User: The target is a histidine phosphatase family protein from Candidatus Marsarchaeota group 2.

Target sequence: MLVYCVRHAETEANVSNFFPTHDTKLTPRGYSQAEFLAGNLTGIGIEAIYSSPTVRTMETASIIASKLGINVTVEHRLREVELGELAGRSYVEIRSSDPFWYREYFTDEQKYGVEKFSDLMQRVVKFVEELASAGRRRVVLVTHLEPIRALVAAALGTHGEWIRRIRINNASITLLGYSAGSLRLYCVNWLPLKEYFEGQGL

Starting nanobody, numbered sequentially along the chain: QVQLQESGGGLVQAGGSLRLSCAASGSISSNSITTWYRQAPGKQREWVATMNPSGRLYYASSVEGRFTLSRDNAKNTVYLQMNSLKPEDTAVYYCNLFKDGEQYWGQGTQVTVSS

Here is the predicted structure of the unmutated complex.
């Protein structure tokens, strides 16, 4: 099974350096990004689109659906890492007061109530396994930064703070293969080279 | 919970017009995504048109230029204006609303286009 992982297109939270909320919308540039990436998903035999249950992922998924002519299915296991008390806050302010805020992903600390990275990995990998068991061959997953990192980490057979060094840009494509209980990594963070450094929000 | 009710389906001759309505029991907010799907007998459900929260409109190539999606927020209603109807447009039409992390489906309304 081939799994085309798409990070949602640019949002105002990305531009302003805020942690997103469920209702965070795409920017005008975000719509243009989604239209371009959707064109790159045509003619390759995609049979299904699954989206995280957020406005930003559903907007991105709807644009892809408009090019592919197929349905979007909401899948809760594709949601971003649960941010707890970080949701909707200024990234700049949190980074200044607590520069290691992200360590809660990998430790027993519960300062903000953030989801463990291992729990995130488990829920996204389980979904991919279920798609393969259902006989899916080529699917698009419209999701977020940390779920894509989790699938990359699962393909590499390990995780830790180092996974945060892997950049997953807005509207990028990460391609994995799943076969016989194993993930293979084919491509990470694909987009046109000039796009990597434009719109440098999270 | 949002309840959706489609209406405006029926029998029409080729080249005719219909307007489908999808009335929501709750507010259709600026954060909602509204989509029409259709399903012909023995076929898979097909995406028809979407309105994004910004009011951006996307149409299937098979209906572009003939169908127009619109919304009336005061009435919590989405419309699909279908012009220049063809026998190939015969299907059950479903309204879908994405709101507050949830998808809601209507019961569907039958559209039949005779030659």
């Amino acid at each position: 099974m081939l799994v085309y992982c798409v990070r949602h297109a640019e949002t105002e939270a990305n531009v302003s350096n805020f942690f997103p909320t469920h209702d965070t919308k795409l920017t005008p540039r975000g719509y243009s990004q989604a239209e371009f990436l959707a064109g790159n998903l045509t003619g390759i035999g995609i049979e299904a689109i699954y989206s995280s249950p957020t406005v930003r992922t559903m907007e991105t998924a709807s644009i892809i659906a408009s090019k592919l002519g197929i349905n979007v299915t909401v899948e809760h296991r594709l949601r971003e890492v649960e941010l707890g008390e970080l949701a909707g806050r200024s990234y700049v302010e949190i980074r200044s007061s607590d520069p290691f805020w992200y360590r809660e992903y990998f430790t027993d600390e519960q300062k903000y109530g953030v989801e463990k990275f291992s729990d995130l990995m488990q829920r996204v990998v389980k979904f991919v396994e279920e798609l393969a068991s259902a006989g899916r061959r080529r699917v698009v997953l419209v999701t977020h930064l940390e779920p894509i990192r989790a699938l990359v980490a699962a393909a590499l057979g390990t995780h830790g703070e180092w996974i945060r060094r892997i950049r997953i840009n807005n509207a990028s494509i990460t391609l994995l293969g799943y076969s016989a209980g194993s993930l293979r990594l084919y491509c990470v963070n694909w987009l046109p080279l000039k796009e990597y450094f434009e719109g440098q929000g999270l | 919970q949002v309840q959706l009710q489609e209406s405006g389906g029926g029998l029409v001759q080729a080249g005719g017009s219909l307007r489908l309505s999808c009335a929501a029991s709750g507010s259709i907010s600026s954060n909602s995504i509204t989509t029409w799907y259709r399903q012909a007998p023995g076929k898979q459900r097909e995406w028809v048109a979407t309105m994004n929260p910004s009011g951006r409109l996307y149409y299937a190539s098979s209906v572009e230029g003939r169908f127009t999606l619109s919304r009336d927020n005061a009435k919590n209603t989405v419309y699909l204006q279908m012009n220049s109807l063809k026998p190939e447009d015969t299907a059950v039409y479903y309204c879908n609303l994405f709101k507050d992390g949830e998808q809601y489906w209507g019961q569907g309304t039958q559209v039949t286009v005779s030659s």

Advisor: All structures and binding effects here, however plausible, are computed rather than measured.

User: What does Ser54→Trp do in the binder's CDR2?

Advisor: It brings a large predicted loss. Ser54 hydrogen-bonds to and rests against target Tyr31, while the tryptophan variant has no reliably modelled placement. The rigid indole may be hard to accommodate here.

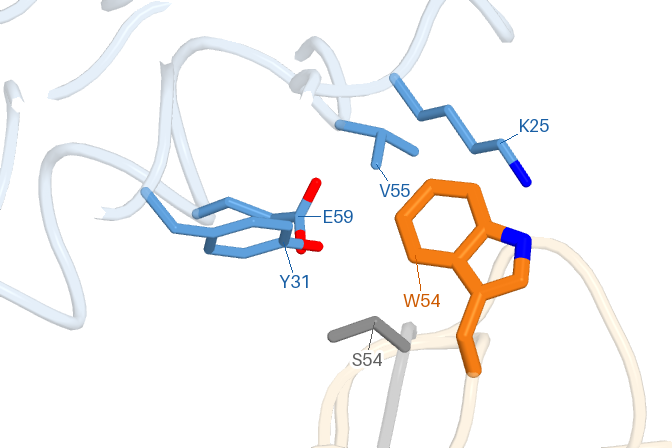
Ser54→Trp near target Lys25, Tyr31, Val55 and Glu59, with the old side chain gray, the new one orange and target residues blue. In every panel, a dashed line is a polar contact in that particular model; some don't hold up in repeat predictions, and the text doesn't count them.

User: And Asn52→Asp, in the same loop?

Advisor: The variant is far less likely to bind, by the model. Asn52 only grazes target Tyr31, Glu59, Ser62 and Ile63, and with aspartate the complex becomes uncertain. A negative charge so near Glu59 is a plausible cause.

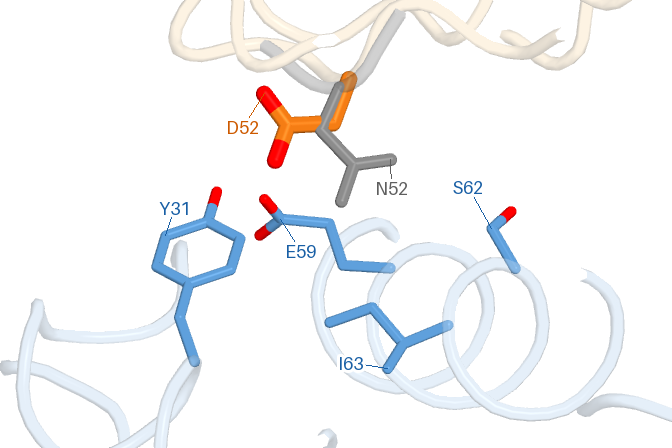
Asn52→Asp, laid onto the earlier design's placement, near target Tyr31, Glu59, Ser62 and Ile63.

User: What about Ser54→Ile?

Advisor: Predicted affinity is lower. Isoleucine still lies against target Tyr31 but cannot make serine's hydrogen bond, which suggests that hydrophobic contact alone is a poor substitute.

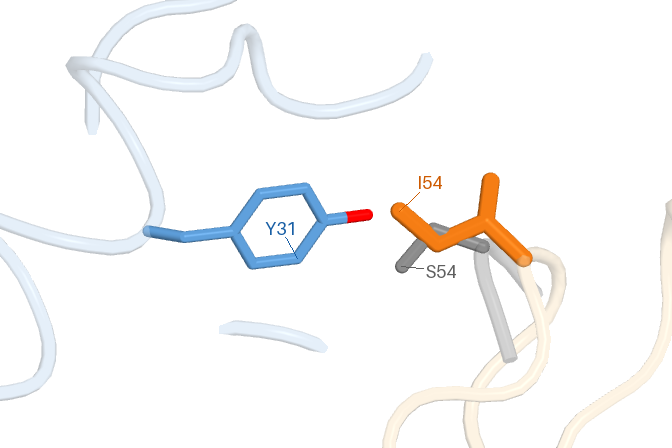
Ser54→Ile beside target Tyr31.

User: How does Tyr58→Leu fare, also in CDR2?

Advisor: It gives a predicted gain and becomes the working design. Tyrosine hydrogen-bonds to target Glu35 and contacts Ile63 and Ser66. Leucine gives up Glu35 and sits against Ser62, Ile63 and Ser66. New hydrogen bonds also join binder Tyr37 to the target's Val72 backbone and binder Asn52 to target Ser62, so the smaller side chain may let the surfaces settle together.

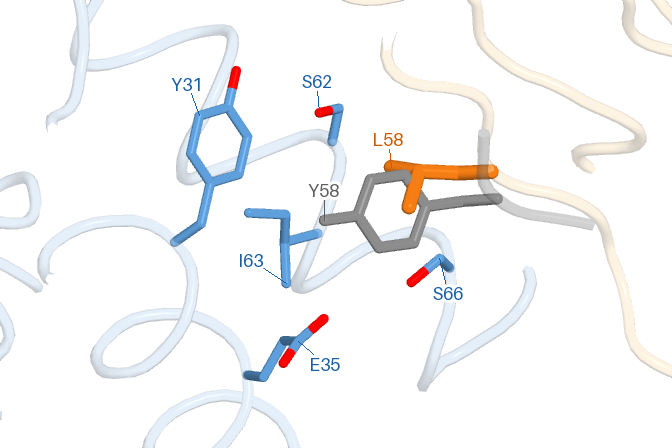
Tyr58→Leu among target Tyr31, Glu35, Ser62, Ile63 and Ser66.

User: What happens with Arg56→Gly nearby?

Advisor: This is expected to be a weaker binder. Arginine lies along target Tyr31 and forms a salt bridge with Glu35, whereas glycine hardly reaches Tyr31. Binder Ser54 gains hydrogen bonds to target Glu59, apparently too little compensation.

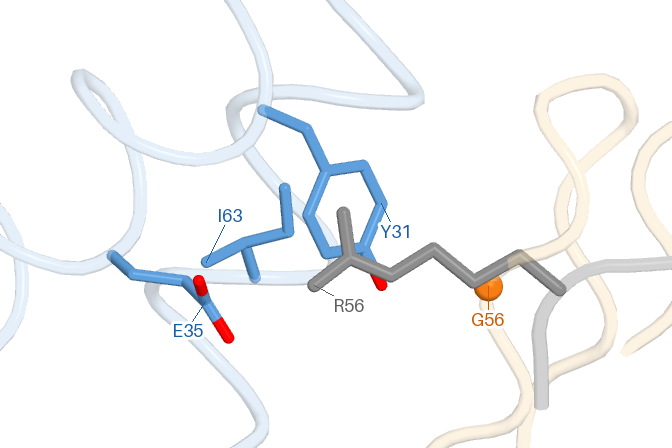
Arg56→Gly near target Tyr31, Glu35 and Ile63.

User: And Ser30→Gly in CDR1 together with Pro53→Arg in CDR2?

Advisor: Predicted affinity is much lower. Binder Ser30 only brushes target Lys25, while binder Pro53 nestles against Lys25 and Glu59. The variant has no dependable modelled arrangement. Proline may help shape the loop, but either swap could be responsible.

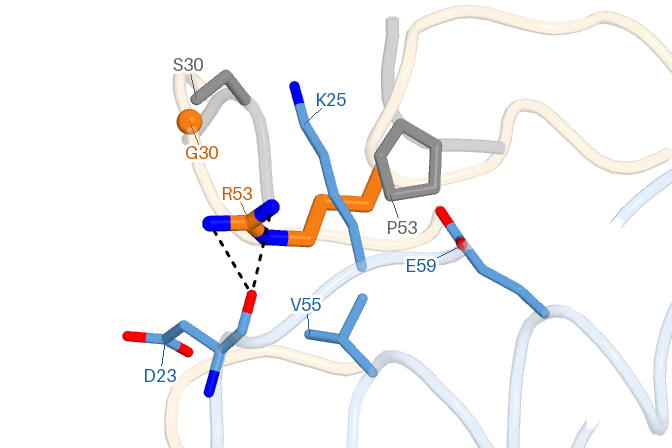
Ser30→Gly and Pro53→Arg, with target Asp23, Lys25, Val55 and Glu59.

User: What about Arg56→Val with Phe98→Leu in CDR3?

Advisor: The pair produces a large predicted loss, and the model cannot place it with confidence. Valine cannot form arginine's salt bridge to target Glu35. Leucine replaces a ring that spans target Pro53, Thr54, Val55, Met58 and Val74, and may underfill that largely nonpolar patch. The two effects cannot be separated.

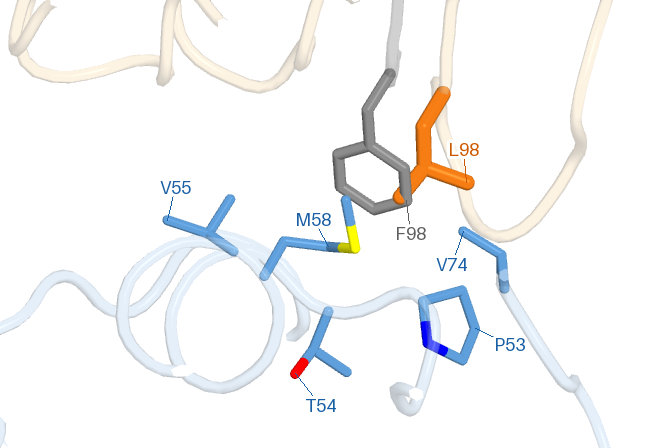
Phe98→Leu against target Pro53, Thr54, Val55, Met58 and Val74.

User: How about Asn52→Leu with Gly101→Glu in CDR3?

Advisor: This variant is more likely to bind, by the model, and is the new working design. Leu52 trades a hydrogen bond to target Ser62 for packing against Tyr31 and Glu59. Gly101 only skims the target, whereas glutamate rests on its His22 and Pro53. Both add packing, so either or both may contribute.

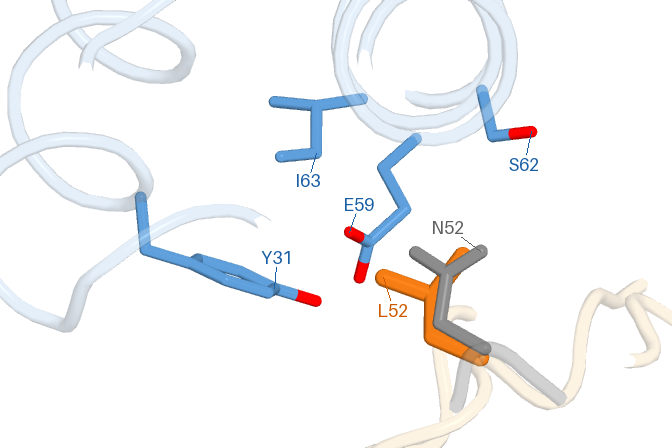
Asn52→Leu among target Tyr31, Glu59, Ser62 and Ile63.

User: What do Arg56→Phe and Glu101→Asp do?

Advisor: They are expected to make a much weaker binder. Phenylalanine keeps contact with target Tyr31 but loses the Glu35 salt bridge. Asp101 stays on target Pro53 and hydrogen-bonds to His22 and, through backbone, His76. Binder Ser54 also gains bonds to target Glu59, while binder Phe98 loses target Val55. The lost contacts may outweigh the new ones, though they do not clearly explain so large a drop.

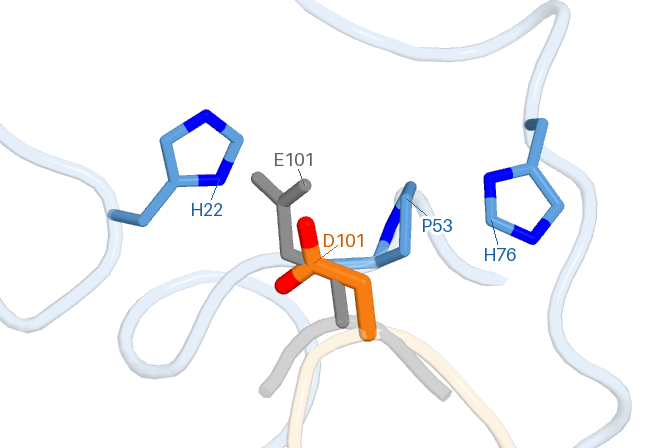
Glu101→Asp near target His22, Pro53 and His76.

User: And Asn31→Ser in CDR1?

Advisor: Predicted affinity is about the same, so the working design keeps asparagine. Asn31 hydrogen-bonds to target Asp23 and Lys25, while serine makes only glancing contact with them and Val55. Those bonds may be worth little more than bonds to water.

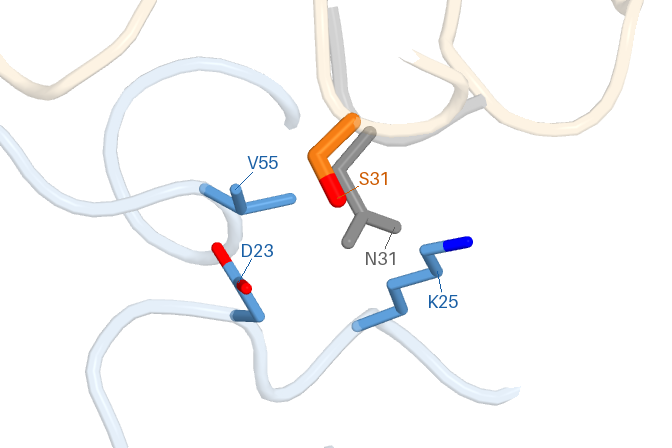
Asn31→Ser near target Asp23, Lys25 and Val55.

User: What does Leu58→Gly do?

Advisor: The result is a predicted loss. Leucine covers target Ser62, Ile63 and Ser66, and glycine makes no lasting contact. This stretch of helix seems to need a side chain against it.

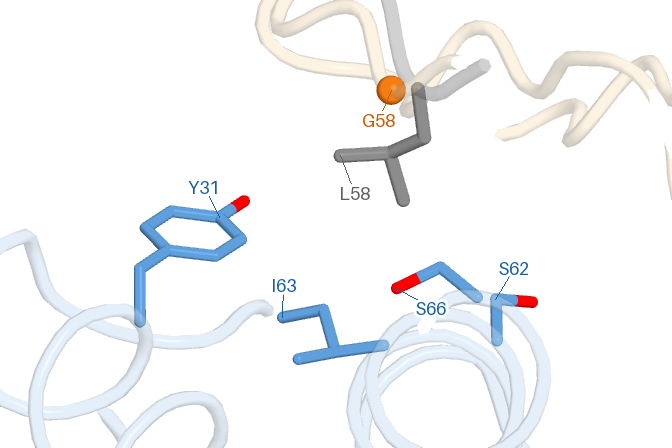
Leu58→Gly near target Tyr31, Ser62, Ile63 and Ser66.

User: And Thr50→Arg with Leu58→Pro, both in CDR2?

Advisor: By the model, this one is far less likely to bind. Thr50 scarcely meets target Ser62, while arginine hydrogen-bonds to its backbone and to Ser66. Proline, however, loses nearly all of leucine's packing. More distant contacts with target Asp23, Lys25 and Val74 also disappear, so one or both swaps may disturb the wider fit.

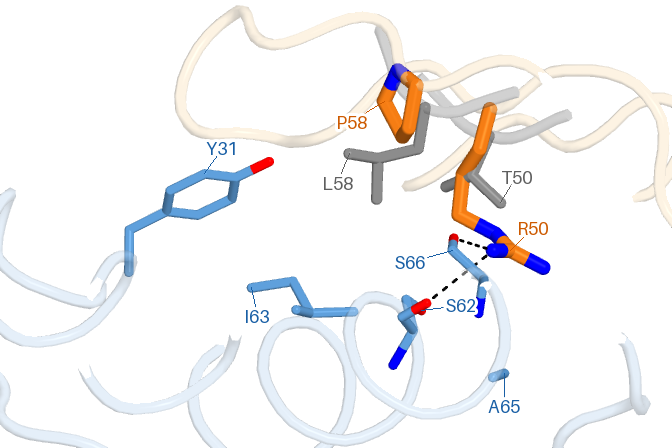
Thr50→Arg and Leu58→Pro, with target Tyr31, Ser62, Ile63, Ala65 and Ser66.

User: What about Arg56→Thr with Glu101→Arg?

Advisor: Predicted affinity is essentially unchanged, and the working design stays. Threonine loses the salt bridge to target Glu35 and most contact with Tyr31. Arg101 keeps the packing on target His22 and Pro53 and adds a hydrogen bond to the Pro53 backbone. One swap may offset the other, but the salt bridge does not appear indispensable.

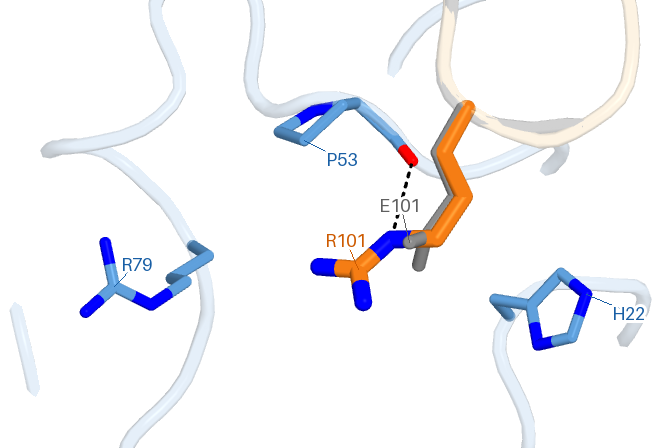
Glu101→Arg near target His22, Pro53 and Arg79.

User: How does a round with Leu58→Phe and Glu102→Arg in CDR3 turn out?

Advisor: It yields a lower predicted affinity. Phenylalanine contacts target Ile63 and Ser66 but not Ser62. Glu102 lightly touches target His76, and arginine finds no steady partner. A poorer fit for rings at binder position 58 would agree with the tyrosine result, although the charge reversal could also matter.

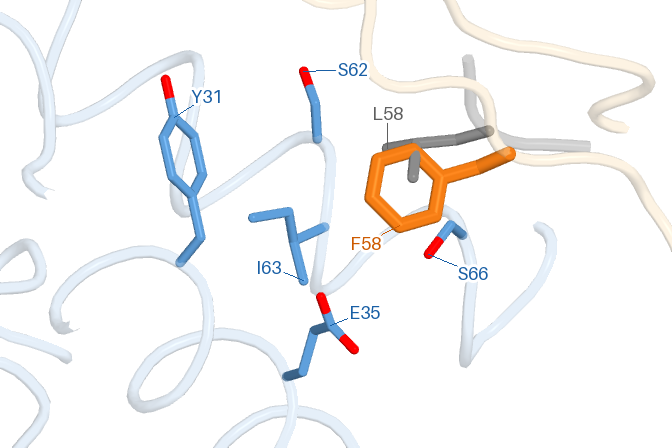
Leu58→Phe among target Tyr31, Glu35, Ser62, Ile63 and Ser66.

User: And Ser54→Arg with Glu101→Gln?

Advisor: This is expected to be a stronger binder, and it becomes the working design. Ser54 by now hardly contacts target Tyr31, whereas arginine reaches Lys25 and hydrogen-bonds to the Leu26 backbone. Its flexibility and polar tip may offer what tryptophan and isoleucine lack. Gln101 retains the packing on target His22 and Pro53, adding hydrogen bonds to His22 and, through backbone, His76. Binder Leu52 loses contact with target Tyr31. Neither swap can take the credit alone.

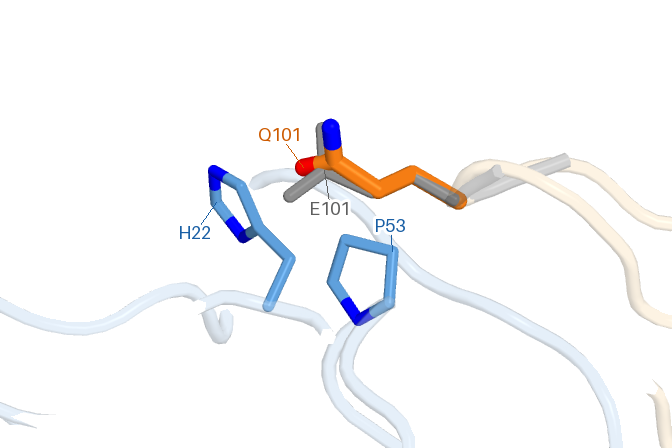
Glu101→Gln beside target His22 and Pro53.

User: What about Ile33→Asp in CDR1 with Pro53→Arg?

Advisor: The predicted loss is large. Binder Ile33 sits against target Met58 and Glu59, and binder Pro53 against Lys25 and Glu59. The variant docks differently, with Asp33 forming a salt bridge to target Arg79 and Arg53 one to target Asp119. Charges probably suit the original snug contacts poorly, though the two swaps are not separated.

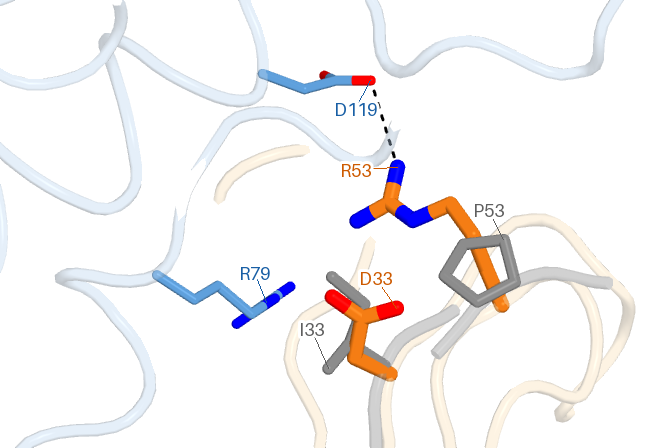
Ile33→Asp and Pro53→Arg with target Arg79 and Asp119, the old binder laid onto the new placement.

User: Which design is best overall?

Advisor: The working design, which differs from the start by Asn52→Leu, Ser54→Arg, Tyr58→Leu and Gly101→Gln. Its predicted affinity is much higher, and its interface is modelled with confidence.

Final sequence: QVQLQESGGGLVQAGGSLRLSCAASGSISSNSITTWYRQAPGKQREWVATMLPRGRLLYASSVEGRFTLSRDNAKNTVYLQMNSLKPEDTAVYYCNLFKDQEQYWGQGTQVTVSS

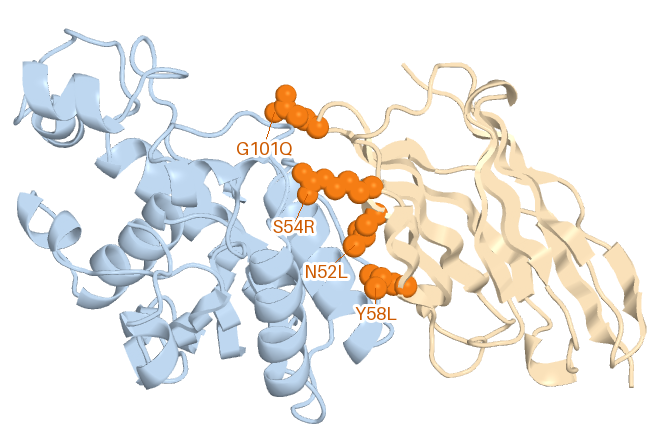
The whole final complex, with the target pale blue, the binder pale orange and side chains that differ from the start as orange spheres.

User: What does this target want from a binder?

Advisor: The predictions favor aliphatic packing along the target helix from Met58 to Ser66, supplied by binder Ile33, Leu52 and Leu58. Leucine at 58 has the clearest support. They also favor keeping binder Pro53 against target Lys25 and Glu59, and Phe98 on the patch around target Val55 and Val74, though these two and Ile33 are changed only in pairs.

Around that core, the favored side chains are long and polar: Arg54 reaching the target's Leu26 backbone, Arg56 pairing with target Glu35, and Gln101 meeting target His22. Binder Tyr37, Trp47 and Gln103, all untested, hold the target's Gly69 to Val74 stretch through packing and hydrogen bonds to its backbone. Binder position 31 tolerates serine.

In the binder, the predictions disfavor aspartate at 52, tryptophan or isoleucine at 54, glycine at 56 or 58, and probably rings at 58. Pairs that put arginine at 53 also fare badly, and new hydrogen bonds or salt bridges do not rescue the variants that give up the central packing.